# Designing a minibinder for ElaA

The target is the bacterial protein ElaA.

Target sequence: MEWTIKSFNELDIDELYTILYLRTAIFVVEQECPYQEVDHKDQVSYHLFGQDNGEIVAYARILPAGISFPEASIGRVLVTKSHRGQGLAQQLMARSLAFLVEEQGEKRIQLSGQTYLEDFYKSFGFQPVSEMYLEDNIPHKDMLLEIKD

Starting binder: HAGDTPEEAVERRERELIAAFREFIEAYRRVEAAGLSLEERRDLLRGKLRRARRALAELIRARERAGLSPFEGWSEEINRLYREFGRYYLELYF

This is the structural model for those sequences.
Amino acid sequence: MEWTIKSFNELDIDELYTILYLRTAIFVVEQECPYQEVDHKDQVSYHLFGQDNGEIVAYARILPAGISFPEASIGRVLVTKSHRGQGLAQQLMARSLAFLVEEQGEKRIQLSGQTYLEDFYKSFGFQPVSEMYLEDNIPHKDMLLEIKD
Amino acid sequence: HAGDTPEEAVERRERELIAAFREFIEAYRRVEAAGLSLEERRDLLRGKLRRARRALAELIRARERAGLSPFEGWSEEINRLYREFGRYYLELYF
């Protein structure tokens, strides 16, 4: 498994196309949730992906502070069907957090998480900071990780 | 369910959610015991997953109509089933 973080401008056309294909296939088609998945935030984001024999099989989008929240954020976490059950989502979170904290110096990371996955996010130190709300008929909470020095 | 008070509607949606979560969890355990791949389990469970997701959205809406927090005050049974549902959801998609 080879892991890569690129800014938008560092992605080649095939990488970008594959990332958008996978996001659409999983978040819109597989999860049966029609919404505007490509949201104009990709251009200002970092893109973390894992490759197995050259194939992208895991992905997360890393947003700088001020884009979705005043804090930096992580979203669009996906693992392809063939590679699920192998701890890749945990690696995506750990690597995204390491990038944000260690390389970007961020002290606060906030995300909007499906509430079904609350315990998953808590395992990385995130805590809920909002009431539950529906987004596209899926319950969500805002969750915050605060890094103490 | 014409004539339900807001409280009666919430209680009905709670029962529906409990049933939907139990049905999903029981089915998941059966297909897991059968040794199916995660892909095969997801495909067999898709309808039950959709039903459970819908039942939760309906409870949230009923609680809002009743002036209740959509989140706080869920029964211990719903909270337990919700956490167990979330664990299986994580396994299916991650």
């Amino acid at each position: 498994m080879e892991w890569t973080i690129k800014s938008f401008n560092e992605l080649d056309i095939d990488e970008l196309y594959t990332i958008l294909y996978l996001r659409t296939a999983i978040f819109v088609v597989e999860q049966e949730c029609p919404y505007q998945e490509v949201d104009h935030k990709d251009q200002v984001s970092y893109h973390l992906f894992g490759q197995d024999n050259g194939e992208i099989v895991a992905y997360a989008r890393i947003l700088p502070a001020g884009i979705s929240f005043p804090e930096a954020s992580i979203g669009r976490v996906l693992v392809t069907k063939s590679h699920r059950g192998q701890g890749l989502a945990q690696q995506l979170m750990a690597r995204s957090l390491a990038f944000l904290v260690e390389e970007q110096g961020e002290k606060r990371i906030q995300l909007s998480g499906q509430t079904y996955l609350e315990d998953f996010y808590k395992s990385f130190g995130f805590q809920p900071v909002s009431e539950m709300y529906l987004e596209d008929n899926i319950p969500h909470k805002d969750m915050l990780l605060e890094i103490k020095d | 369910h014409a004539g339900d008070t807001p409280e009666e509607a919430v209680e009905r949606r709670e029962r529906e959610l409990i049933a939907a979560f139990r049905e999903f969890i029981e089915a998941y355990r059966r297909v897991e015991a059968a040794g199916l791949s995660l892909e095969e389990r997801r495909d067999l469970l898709r309808g039950k997953l959709r039903r459970a997701r819908r039942a939760l959205a309906e409870l949230i809406r009923a609680r809002e109509r009743a002036g209740l927090s959509p989140f706080e005050g869920w029964s211990e049974e719903i909270n337990r089933l919700y956490r167990e549902f979330g664990r299986y959801y994580l396994e299916l998609y991650f």

All structures and outcomes here come from a model's predictions, not from measurements.

## The binder's tail and central loop

Problem: The first mutant swaps Y to W at position 93 and F to R at position 94. Binder Y93 touches target E30, Q31 and R84, while F94 nestles among target V77, A89, L117 and F120. What happens?

Solution: Predicted binding is far weaker, and the start remains the working design. The model cannot place this mutant reliably. A charge in a hydrophobic pocket is a plausible cause, though either swap could be responsible.

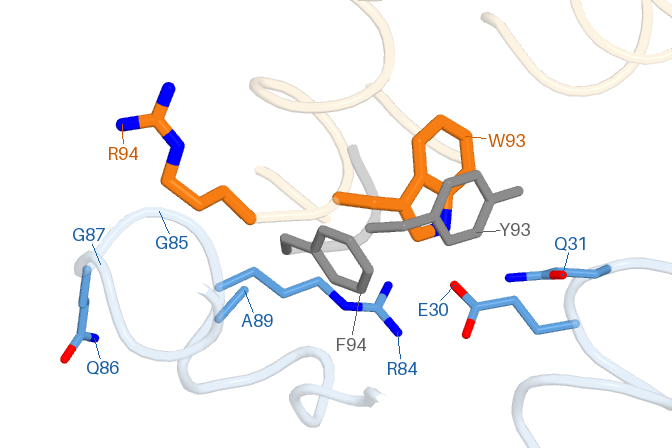
Y to W at position 93 and F to R at position 94, overlaid on the earlier pose near target E30, Q31 and R84, with old side chains gray, new ones orange and target residues blue. Throughout, dashed lines are the polar contacts of just the one model drawn; some don't hold up in repeat predictions, and the text doesn't count them.

Problem: Binder F71 rests against target M132 and K141. What does F to D at position 71 do?

Solution: Predicted affinity increases greatly, and the swap is kept. D71 still touches M132 and forms a salt bridge with K141, so complementary charge probably helps.

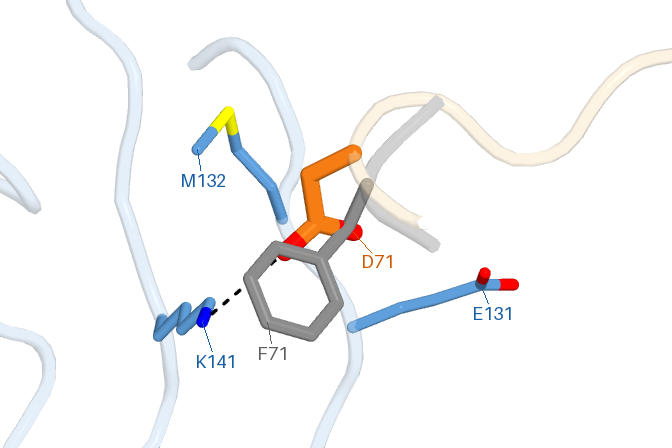
F to D at position 71, beside target E131, M132 and K141.

Problem: Take R to W at position 53, R to H at position 61 and F to M at position 94. R53 contacts target Q31 and Y116, R61 contacts target L134 and N137, and F94 fills its pocket. How does the trio fare?

Solution: It ranks lower and is dropped. W53 hydrogen-bonds to Y116 instead of the Q31 backbone, H61 loses the hydrogen bond to N137, and M94 packs against only target V77 and A89. Any of these changes could matter.

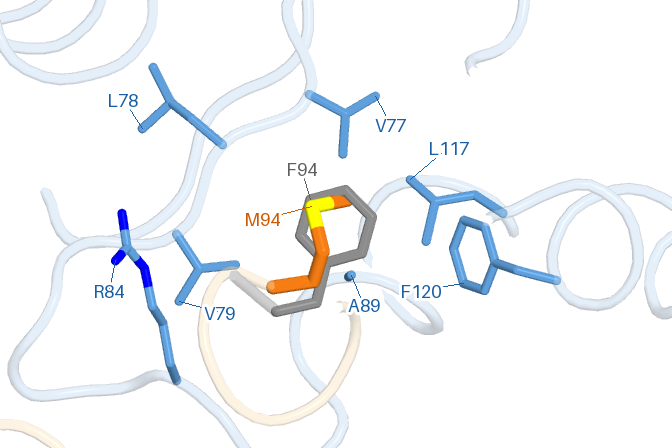
F to M at position 94, among target V77, A89, L117 and F120.

## The contact helices and neighboring loops

Problem: Binder L90 lies against target L117 and F120. What follows from L to T at position 90?

Solution: The modelled interface improves, and T90 joins the working design. It touches only L117, while binder L38 now reaches target R84, and binder Y82 reaches target E118 and M132. The smaller side chain may let the helices settle differently.

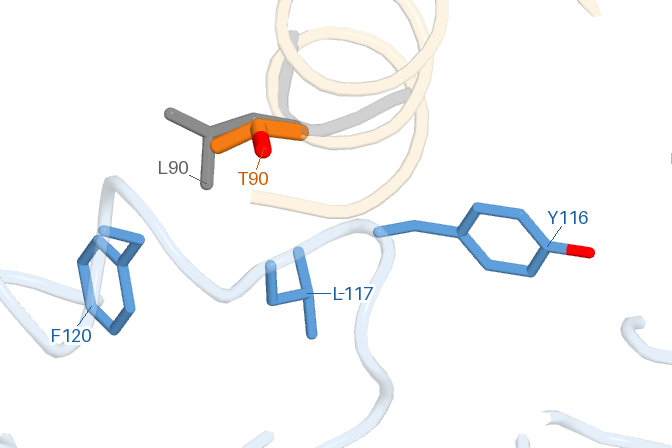
L to T at position 90, near target Y116, L117 and F120.

Problem: Binder R50 forms a salt bridge with target E32, and binder W74 leans on target M132. What about R to Y at position 50 with W to V at position 74?

Solution: The pair is predicted to weaken binding and is set aside. Y50 only grazes E32, and V74 makes no lasting target contact. Lost charge pairing, lost packing or both may be to blame.

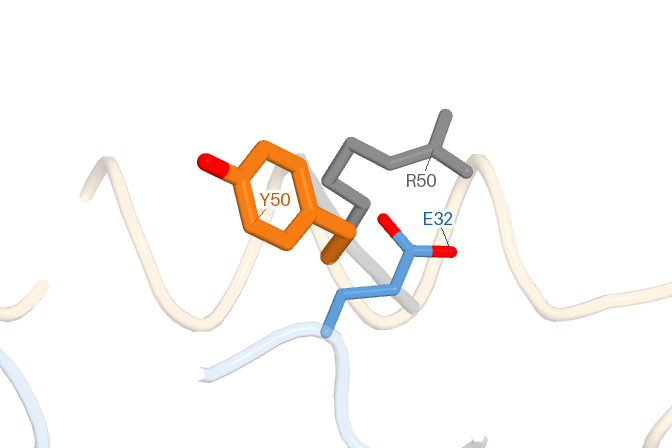
R to Y at position 50, beside target E32.

Problem: Binder Y82 hydrogen-bonds to target T115 and E118 and touches M132. How does Y to F at position 82 compare?

Solution: Predicted binding is stronger, so F82 carries forward. Without the hydroxyl those hydrogen bonds vanish, and the ring sits against target T115 and Y116. The bonds may not have repaid the cost of taking a polar group out of water.

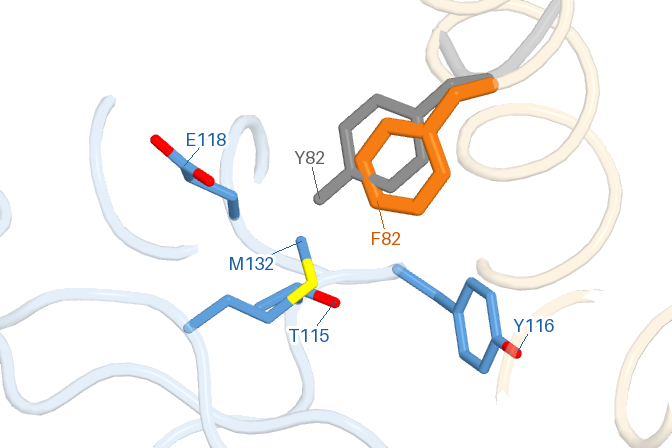
Y to F at position 82, with target T115, Y116, E118 and M132.

Problem: Besides filling its pocket, binder F94 shares a backbone hydrogen bond with target G85. What is the effect of F to G at position 94?

Solution: Predicted affinity decreases sharply, and F94 stays. Glycine merely brushes target R84, with both the pocket packing and the G85 bond gone. This lone swap suggests that the ring anchors the tail.

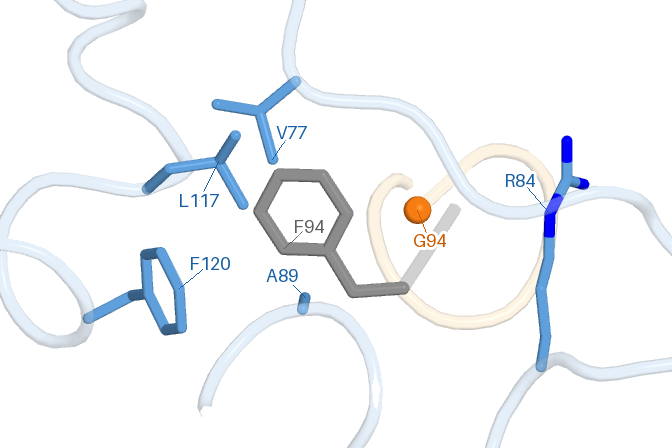
F to G at position 94, with target V77, R84, A89, L117 and F120.

Problem: Binder W74 contacts target M132. How does W to D at position 74 fare?

Solution: The modelled interface deteriorates, so W74 remains. D74 finds no stable target partner, and the links from binder S69 to target E131 and binder D71 to target K141 disappear. Valine also lost contact here, so tryptophan's bulk may support the loop.

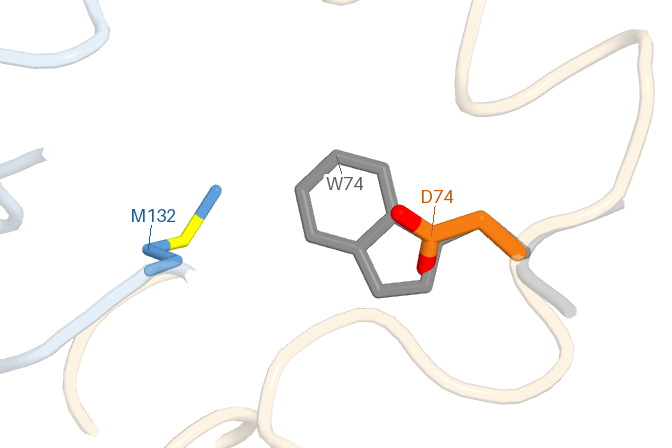
W to D at position 74, near target M132.

## Around target E30, Q31 and E32

Problem: Binder R42 makes a salt bridge with target E30 but sits near the target's positive K81 and R84. What does R to Y at position 42 bring?

Solution: Predicted binding is about the same, and the working design keeps R42. Y42 hydrogen-bonds to E30 and binder D43 pairs with K81, but some packing elsewhere is lost. Relief from repulsion may roughly offset the losses.

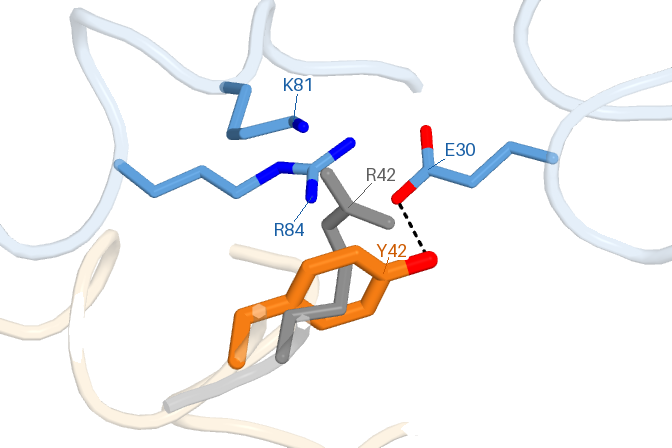
R to Y at position 42, beside target E30, K81 and R84.

Problem: This mutant combines G to S at position 86 with Y to M at position 93. G86 scarcely reaches target Y116, and Y93 lies across target E30 and Q31. What results?

Solution: The mutant ranks higher, and both swaps are kept. S86 presses against Y116, while M93 retains the Q31 contact and a backbone hydrogen bond to target R84. Binder R42 and T90 gain hydrogen bonds to the backbones of target E30 and Y116, respectively. A closer fit seems likely, but neither swap can be credited alone.

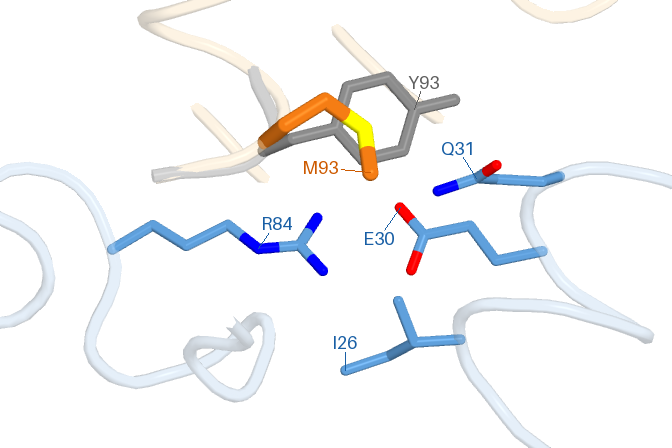
Y to M at position 93, with target I26, E30, Q31 and R84.

Problem: Binder R50 still pairs with target E32. What happens with R to H at position 50?

Solution: Predicted affinity hardly moves, so R50 stays. H50 hydrogen-bonds to target E32 and the E30 backbone and touches Q31, apparently making up for the salt bridge.

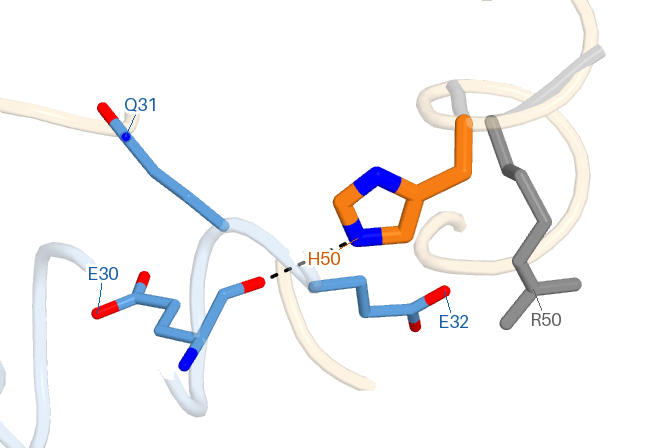
R to H at position 50, facing target E30, Q31 and E32.

## The loop facing target M132

Problem: Binder D71 touches target M132 and pairs with K141. In the current setting, what does D to F at position 71 do?

Solution: It is predicted to weaken binding greatly, and D71 is retained. F71 lies against target E131 and M132 with no salt bridge. This mirrors the opposite swap and suggests that the site prefers a small acidic group to a ring.

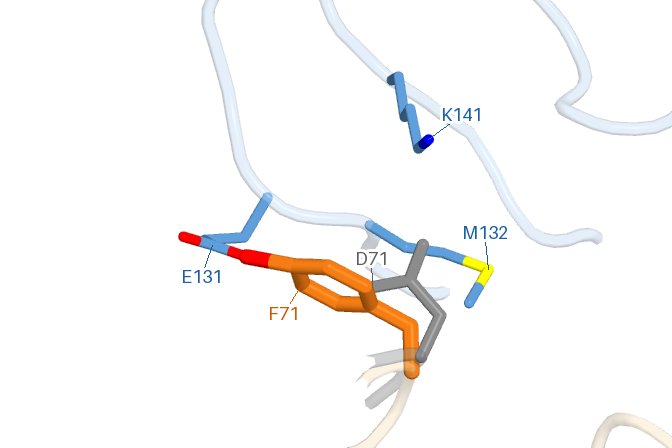
D to F at position 71, near target E131, M132 and K141.

Problem: Now D to F at position 71 comes with E to D at position 39 and R to E at position 51. D71 contacts target M132 and K141, E39 touches target K81, and R51 has no regular target partner. How does this compare with the working design?

Solution: It ranks far lower and is discarded. D39 still touches K81, E51 stays off the target, and F71 meets target M132 and Y133. Given its effect alone, F71 is the likely cause.

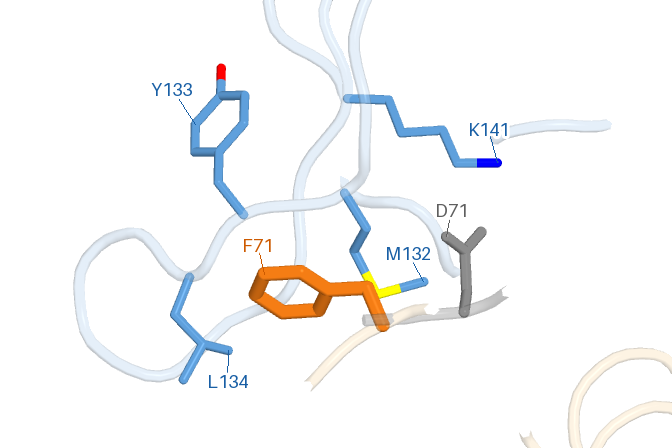
D to F at position 71, with target M132, Y133, L134 and K141.

## The second helix and the tail

Problem: Binder R53 hydrogen-bonds to the target's Q31 backbone and touches Y116, while binder F94 occupies the pocket. What about R to Y at position 53 with F to L at position 94?

Solution: Predicted binding is weaker, and neither swap is kept. Y53 holds Y116 but loses Q31, and L94 loses target V77 and the G85 bond. Incomplete pocket filling may contribute, though the two effects cannot be separated.

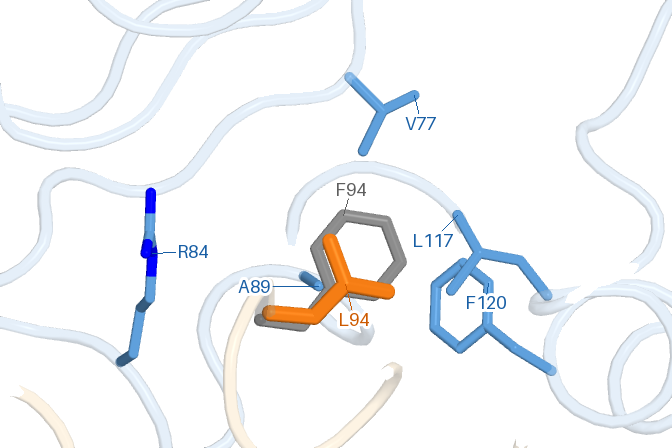
F to L at position 94, among target V77, A89, L117 and F120.

Problem: Consider R to S at position 42, R to K at position 50 and R to M at position 53. R42 and R50 form salt bridges with target E30 and E32, respectively, and R53 contacts target Q31 and Y116. What is the outcome?

Solution: Predicted affinity increases, and all three are adopted. S42 makes little contact, K50 hydrogen-bonds to the target's E30 and Q31 backbones, and M53 packs against target Y116 and I138. Binder D43 gains a salt bridge with target K81, while binder D71 loses its bridge to target K141. Less repulsion near K81 and added hydrophobic packing may explain the joint gain.

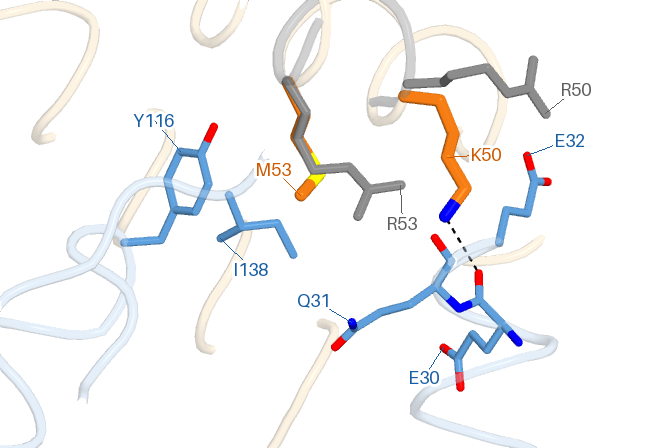
R to K at position 50 and R to M at position 53, with target E30, Q31, E32, Y116 and I138.

## The whole interface

This last mutant is the best overall, with far stronger predicted binding than the start and a confidently modelled interface.

Final binder: HAGDTPEEAVERRERELIAAFREFIEAYRRVEAAGLSLEERSDLLRGKLKRAMRALAELIRARERAGLSPDEGWSEEINRLFREFSRYYTELMF

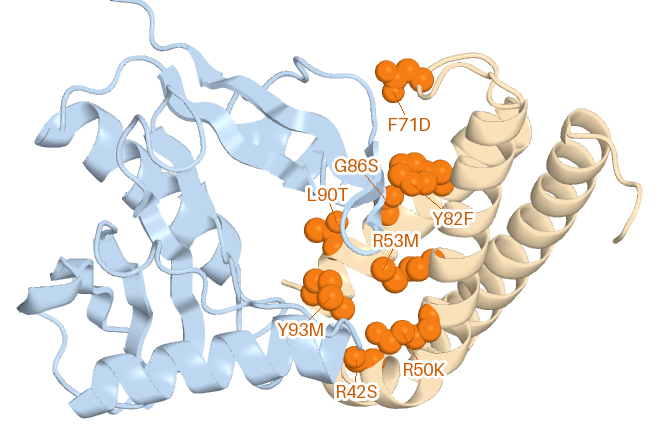
The final complex, with the target pale blue, the binder pale orange and side chains that differ from the start as orange spheres.

The predictions most clearly favor two binder residues: F94, filling the target's V77, A89, L117 and F120 pocket, and D71 in the loop. D71 ends up hydrogen-bonded to the target's M132 backbone, so its value may extend beyond a salt bridge. Along target T115 to L117, they prefer phenylalanine to tyrosine at binder position 82 and threonine to leucine at 90.

Other binder preferences hold only as groups: S86 with M93, and small S42 with hydrogen-bonding K50 and hydrophobic M53. The predictions argue against phenylalanine at 71, shrinking W74 and replacing F94, since every mutant with one of those swaps ranks lower.